# Editing a minibinder against a Vibrio outer membrane protein

Our target is an outer membrane beta-barrel protein from Vibrio.

Target sequence: MRILLIIFGVLFSSLCSARMDSHHQFHIGFERSRVDKNGAEGQRKLEDIEEPTPIPFPTLIGYSYFPNVFWGMEAKYSLAYDHILDGNTKSKVTLNSFHLGLVVRQPWLWLLPYAKLGGTYYEGEENISTDGVFISQDKFHGVRPYAGVGASVYIPIFNSGHELELGAEYSYQQFGHGYSISSIKTYISYHFF

Starting binder: DFEDYLEINRLLAQLLRDPNAPDADEKFARAVELYEKVGPTGSFAYQIAAANMNEYLRRRAAA

Here is the predicted structure of the unmutated complex.
Amino acid sequence: MRILLIIFGVLFSSLCSARMDSHHQFHIGFERSRVDKNGAEGQRKLEDIEEPTPIPFPTLIGYSYFPNVFWGMEAKYSLAYDHILDGNTKSKVTLNSFHLGLVVRQPWLWLLPYAKLGGTYYEGEENISTDGVFISQDKFHGVRPYAGVGASVYIPIFNSGHELELGAEYSYQQFGHGYSISSIKTYISYHFF
Amino acid sequence: DFEDYLEINRLLAQLLRDPNAPDADEKFARAVELYEKVGPTGSFAYQIAAANMNEYLRRRAAA
């Protein structure tokens, strides 16, 4: 008797939660990026030590709406920076991106693995120098698809009304002029209703 | 309470690993007691717990 009532209650609660228990989320975090040009195979040198980390301010912010824990939509801004060496020539690339996409998640115990797919509007700037001397600057923009996979840990803070997620993500995006970017992101999400 | 949420997850991990263990019914009953204590608070905590409970029931039915 109790087991049957409990099974029914769990099934009913899941259905109600899936339809009625939506969350809004604010995201803030950091991104470490690698930029590749024209599919050129790893010409990263020891001088790649000029990575833009640690940065004293967040490099991503965003918003998501999840009607339930299983799927949602995101709108996110991110900043990426890297440099590419080709002989004595250094190309520094800065990319501002606005992302809009879908996120699908499957709870796996305390972990929320997920995948996302969407579109990105980007604005980029490439600065080229040779032997430390500035040569040229190029600016570009466009719209391209993006994808990512990751996982988060959901932290319910009962009796306080605050709920958090801590997450990590790997994402990939192509953008114009033969550039692509891959990123590792770490972030905190604050939930509100 | 947060400790109850962690214990629910611990019990469900054991249940998902071995759904046909001799003590599975006792573990599931305990997990449900804790779930009822936490209650539906309008948060993802109980959606996560319910999803894991449903997965356990699916695996047990398939066995």

Every structure and outcome here is a computational prediction, and none comes from an experiment.

## Trial 1: Pro40Gly

With Pro40Gly, the predicted interaction with the target suffers relative to the starting design, our template. Neither residue makes steady target contact from this binder loop. Nearby, though, the binder's Phe44 loses its backbone hydrogen bond to the target's Tyr154, and Ala45 leaves the target's Pro156. Proline's rigidity may help hold those neighbours in place.

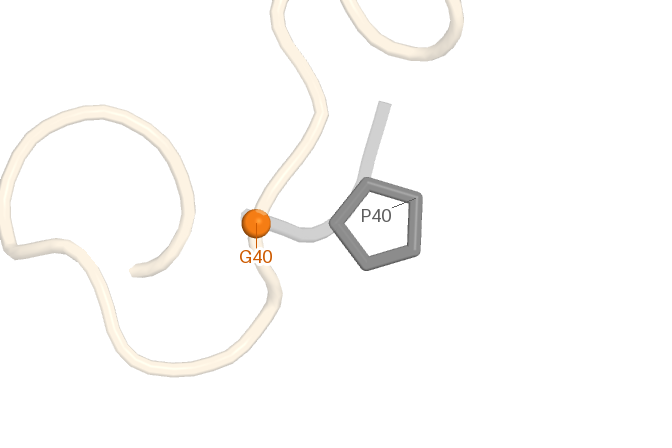
Pro40Gly, with the old side chain gray and the new orange; target residues, blue in these close-ups, are too distant to appear here. In every panel, a dashed line is a polar contact in that particular model; the text follows the consensus of the predictions, so the two can differ.

## Trial 2: Gln47Glu

Carrying Gln47Glu, the binder is predicted to bind less well than the template. From helix 3, glutamine hydrogen-bonds to the backbone of the target's Asp21 and Val69. Glutamate keeps the Val69 contacts and touches Asn68, but loses Asp21. A negative charge may be unwelcome so near an aspartate.

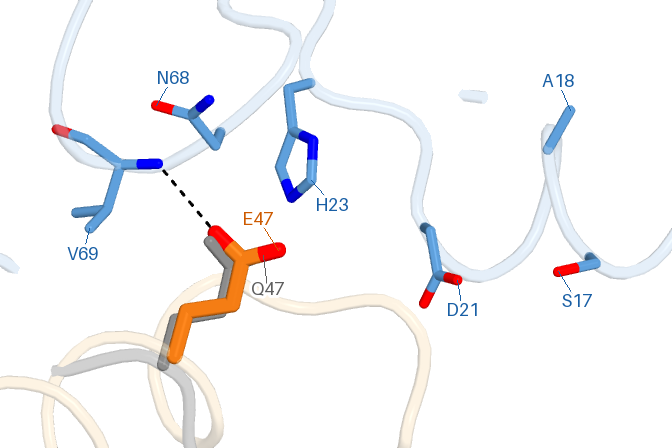
Gln47Glu beside the target's Asp21, Asn68 and Val69.

## Trial 3: Val38Ile

The modelled complex suggests that Val38Ile greatly tightens binding. Valine, in helix 2, rests against the target's Phe158, while the slightly larger isoleucine has no lasting target contact. So the contacts don't explain the gain. We carry this edit forward in a new template.

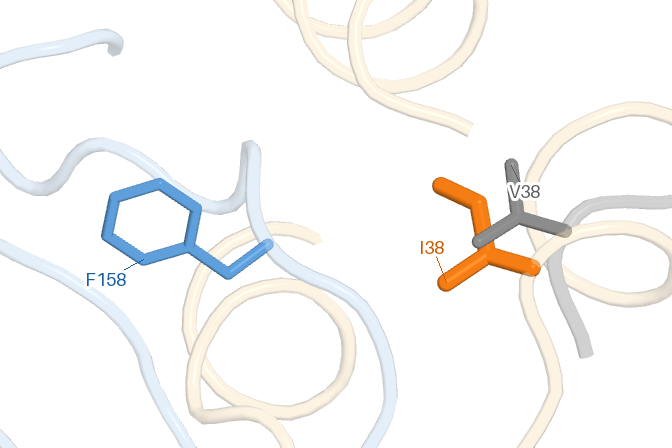
Val38Ile near the target's Phe158.

## Trial 4: Phe44Leu

In the Phe44Leu variant, predicted binding is far weaker than in the template. This helix 3 phenylalanine nestles among the target's His23, Phe66, Asn68, Val69, Tyr154 and His191. With leucine, no reliable binding arrangement emerges. Being hydrophobic is apparently not enough, and this aromatic-rich pocket may need a broad, flat ring.

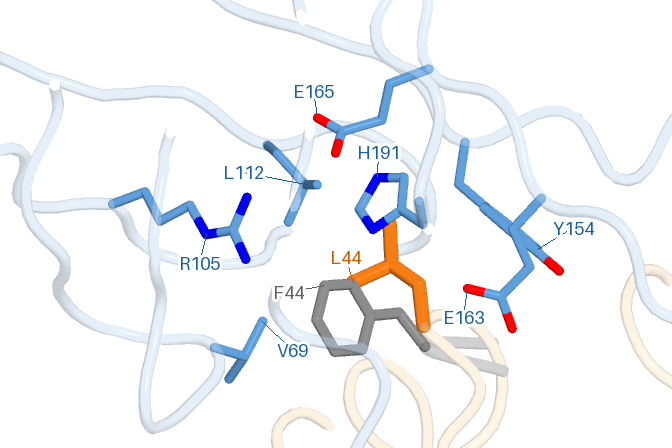
Phe44Leu among the target's Val69, Tyr154 and His191.

## Trial 5: Gln47Glu

Predicted binding after Gln47Glu, now on the Val38Ile template, is greatly reduced. Here glutamine and glutamate both touch the target's Asn68 and Val69 and hydrogen-bond to the Val69 backbone. The contacts offer no explanation, but an unfavourable charge would fit both glutamate trials.

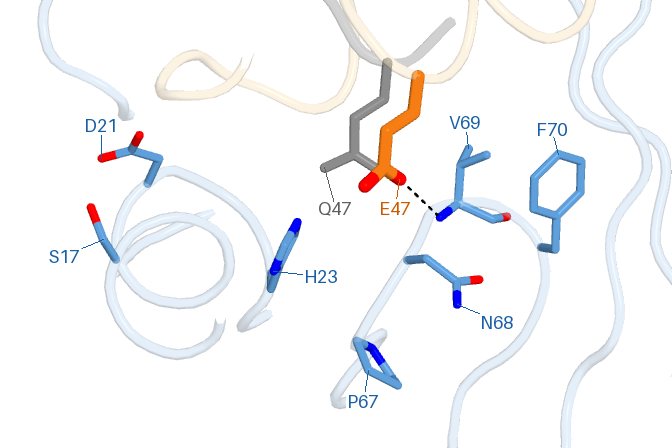
Gln47Glu with the target's Asp21, Asn68 and Val69.

## Trial 6: Ser43Pro

Set against the template, Ser43Pro comes out far worse in the prediction. Serine, in the loop before helix 3, hydrogen-bonds to the target's Glu163, and the proline variant cannot be placed with confidence. Proline has no hydrogen bond donor and restricts the backbone, and either could matter.

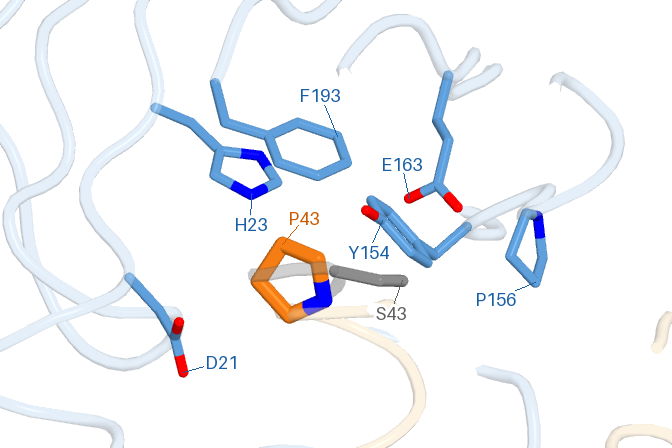
Ser43Pro, overlaid on the template's pose, near the target's His23 and Glu163.

## Trial 7: Thr41Leu

The predicted interaction suffers badly with Thr41Leu. This loop threonine only grazes the target's Phe193, whereas leucine meets Arg19 and the binder shifts. Its Ala45 gains the target's Tyr154, but the hydrogen bonds from Ser43 to Glu163 and from Phe44 to Tyr154 disappear. The new packing seems a poor trade.

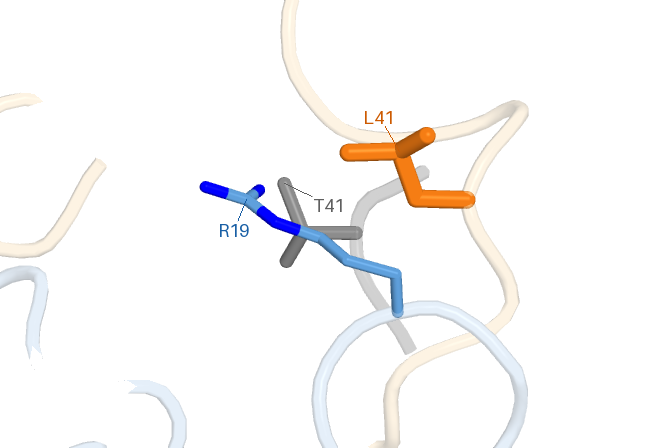
Thr41Leu beside the target's Arg19.

## Trial 8: Phe44Ala

Carrying Phe44Ala, the binder is severely impaired in predicted binding. Of the target pocket that held the ring, alanine reaches only Tyr154. The binder moves, bringing its Tyr5 against that same residue and breaking Ser43's bond to the target's Glu163. A methyl group presumably leaves too much of the pocket empty.

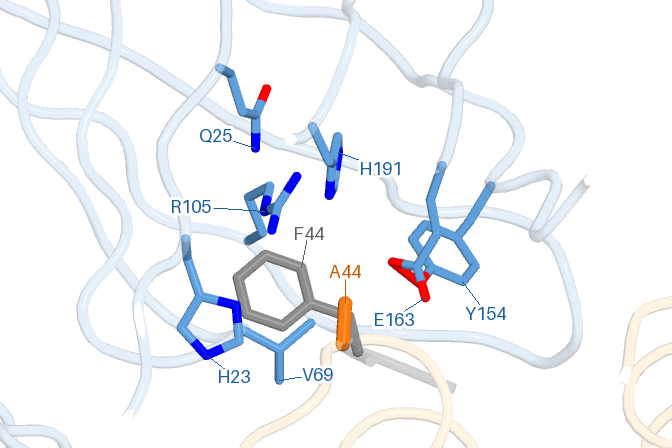
Phe44Ala among the target's His23, Val69, Tyr154 and His191.

## Trial 9: Phe2Trp

The model suggests that Phe2Trp loosens binding. Phenylalanine, at the start of helix 1, lies on the target's Pro156, and tryptophan adds Ile155. The target's Tyr154 also gains packing from the binder's Tyr5 and a hydrogen bond from Ser43. These added contacts leave the loss unexplained.

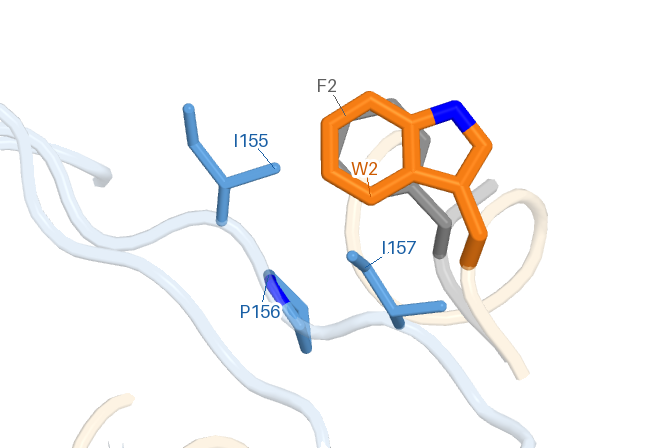
Phe2Trp against the target's Ile155 and Pro156.

## Trial 10: Phe44Glu

In the Phe44Glu variant, the computed association is far weaker than the template's. Where phenylalanine fills the pocket around the target's Tyr154, glutamate yields no dependable pose. Burying a charge is probably costly, but leucine and alanine also fare badly, so the common thread is the missing ring.

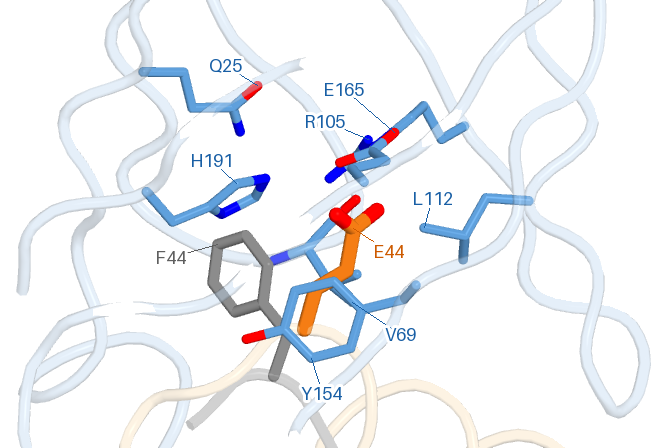
Phe44Glu, overlaid on the template's pose, near the target's Val69, Tyr154 and His191.

## Trial 11: Met53Phe

After Met53Phe, expected binding falls sharply. Neither side chain holds a steady target contact from helix 3, yet the binder repositions. Its Phe28 and Tyr35 reach the target's Leu5 and Phe12, while Ser43 loses Glu163 and Ala45 loses Pro156. The rigid ring may disturb how the binder sits.

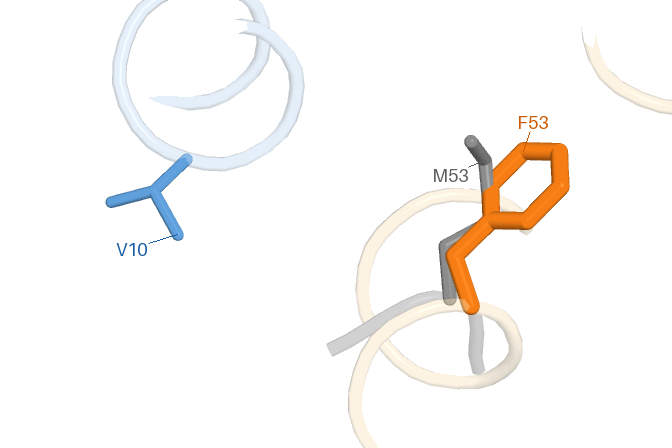
Met53Phe near the target's Val10.

## Trial 12: Tyr46Arg

Compared with the template, Tyr46Arg is predicted to be worse. Again, neither helix 3 residue engages the target steadily. But the binder's Ser43 and Phe44 lose their hydrogen bonds, and Ala45 comes off the target's Pro156. Tyrosine may support this stretch indirectly.

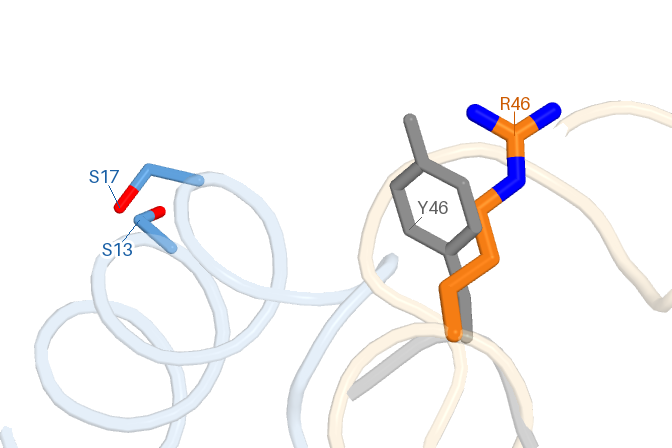
Tyr46Arg near the target's Ser13 and Ser17.

## Trial 13: Asn9Asp

The modelled interaction suffers greatly with Asn9Asp. Asparagine, in helix 1, leans on the target's Trp110, and with aspartate the complex has no trustworthy arrangement. The shapes are nearly identical, so the likely problem is charge beside a hydrophobic target loop.

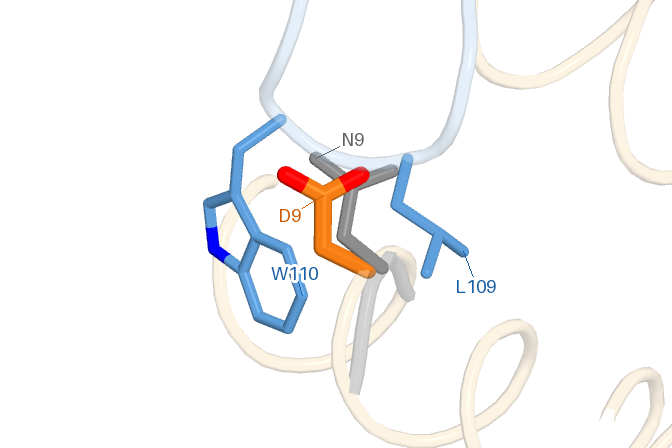
Asn9Asp, overlaid on the template's pose, beside the target's Leu109 and Trp110.

## Trial 14: Ala45Trp

Carrying Ala45Trp, the binder is predicted to bind far less well. Alanine, in helix 3, sits on the target's Pro156. Tryptophan instead contacts Phe158 and Tyr154, with a backbone hydrogen bond to the latter, and the binder's Phe44 gains a backbone bond to the target's Glu163. Despite these additions, the bulk may spoil a close fit.

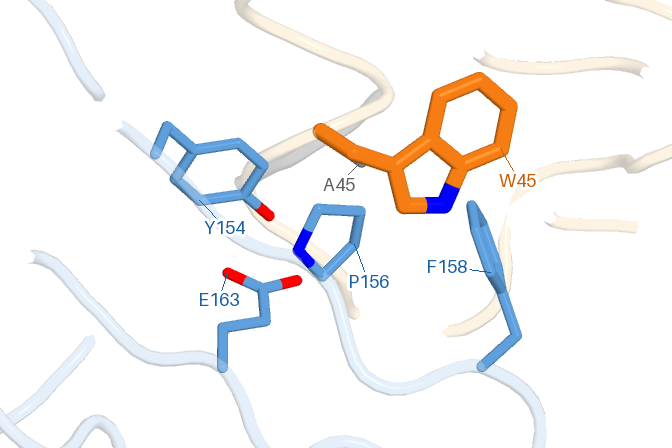
Ala45Trp among the target's Tyr154, Pro156 and Phe158.

## Trial 15: Gln47His

The prediction is that Gln47His greatly loosens binding. Glutamine fits against the target's Asn68 and Val69, while histidine gives no convincing pose. Taken with glutamate, this suggests that the site wants both the neutrality and the flexible reach of glutamine's amide.

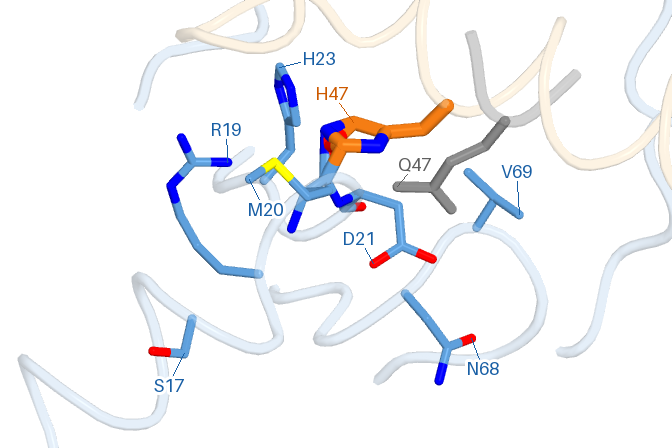
Gln47His near the target's Asp21, Asn68 and Val69.

## Trial 16: Ser43His

In the Ser43His variant, predicted binding is weaker than in the template. Histidine touches the target's His23, Glu163 and Phe193 but gives up serine's hydrogen bond, and the binder's Gly42 loses its backbone bond to His23. As with proline, the result suggests that a small donor suits this spot.

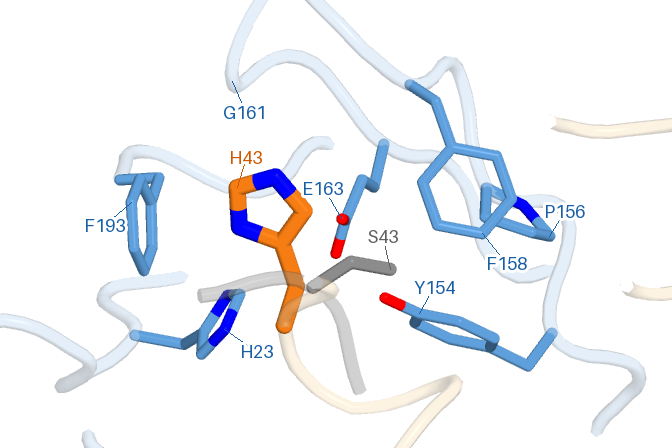
Ser43His among the target's His23, Glu163 and Phe193.

## Trial 17: Leu57Tyr

Computed binding after Leu57Tyr is essentially unchanged. Neither residue makes persistent target contact from this far end of helix 3, which may be why the swap is tolerated. The template keeps leucine.

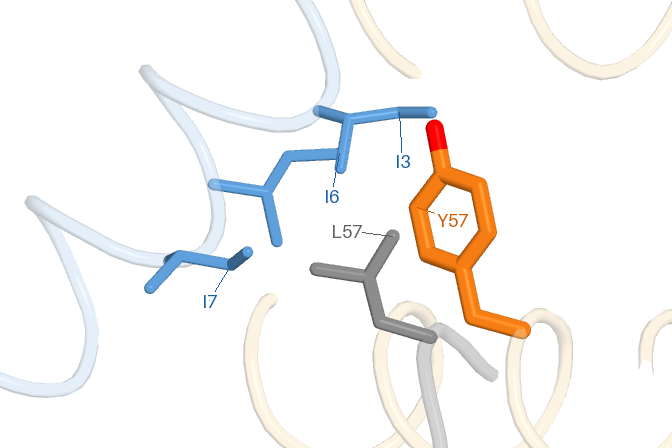
Leu57Tyr near the target's Ile3, Ile6 and Ile7.

## Trial 18: Ile48Met

Against the template, Ile48Met comes out better in the prediction. Isoleucine, in helix 3, contacts the target's Val69, Pro107, Leu112 and Tyr154. Methionine keeps them all and reaches Trp110, plausibly because it is longer and more flexible. The binder's Tyr5 also gains Trp110 and a hydrogen bond to the Tyr154 backbone, although its Leu16 leaves the target's Leu109. We keep this edit.

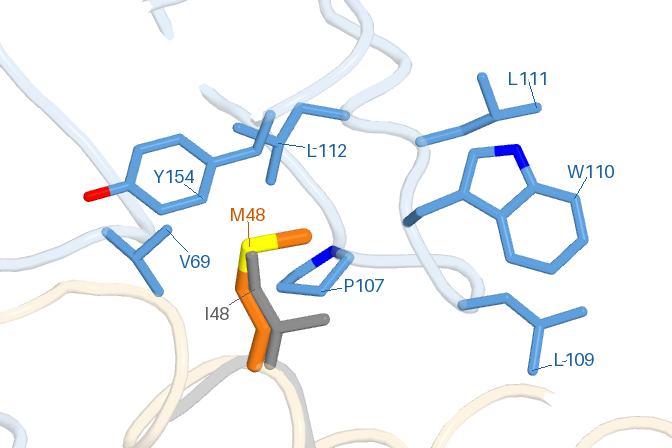
Ile48Met among the target's Val69, Pro107, Trp110, Leu112 and Tyr154.

## Val38Ile+Ile48Met

The best design overall carries Val38Ile+Ile48Met. It is predicted to bind far better than the starting design, and its interface is modelled with confidence.

Final binder: DFEDYLEINRLLAQLLRDPNAPDADEKFARAVELYEKIGPTGSFAYQMAAANMNEYLRRRAAA

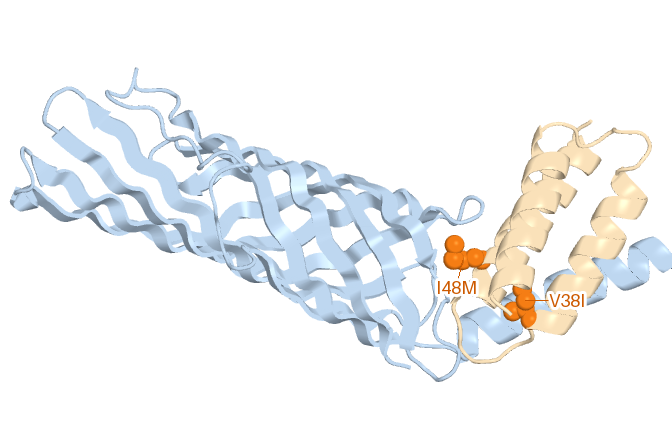
The final complex, with the target pale blue, the binder pale orange and the Val38Ile+Ile48Met side chains as orange spheres.

## What this target wants

The predictions favor an interface centred on the binder's helix 3 and the loop before it. They call for phenylalanine at 44, in the pocket around the target's Tyr154, and a flexible hydrophobic methionine at 48, reaching the target's Trp110. Around these, they favor serine at 43 to bond with the target's Glu163, a small alanine at 45, and neutral glutamine at 47 against the target's Val69.

In helix 1, the binder's Phe2, Tyr5 and Asn9 cover the target's Pro156 and Trp110, with phenylalanine preferred to tryptophan at 2 and a neutral amide preferred at 9. Isoleucine is favored at 38, for reasons the contacts don't reveal.

The models advise against negative charge at binder positions 9, 44 and 47, and against extra bulk at 43 and 45. They also favor retaining Pro40, Thr41, Tyr46 and Met53, since editing these disrupts contacts elsewhere. Above all, added contacts alone do not mean better predicted binding, so check what each edit costs the existing fit.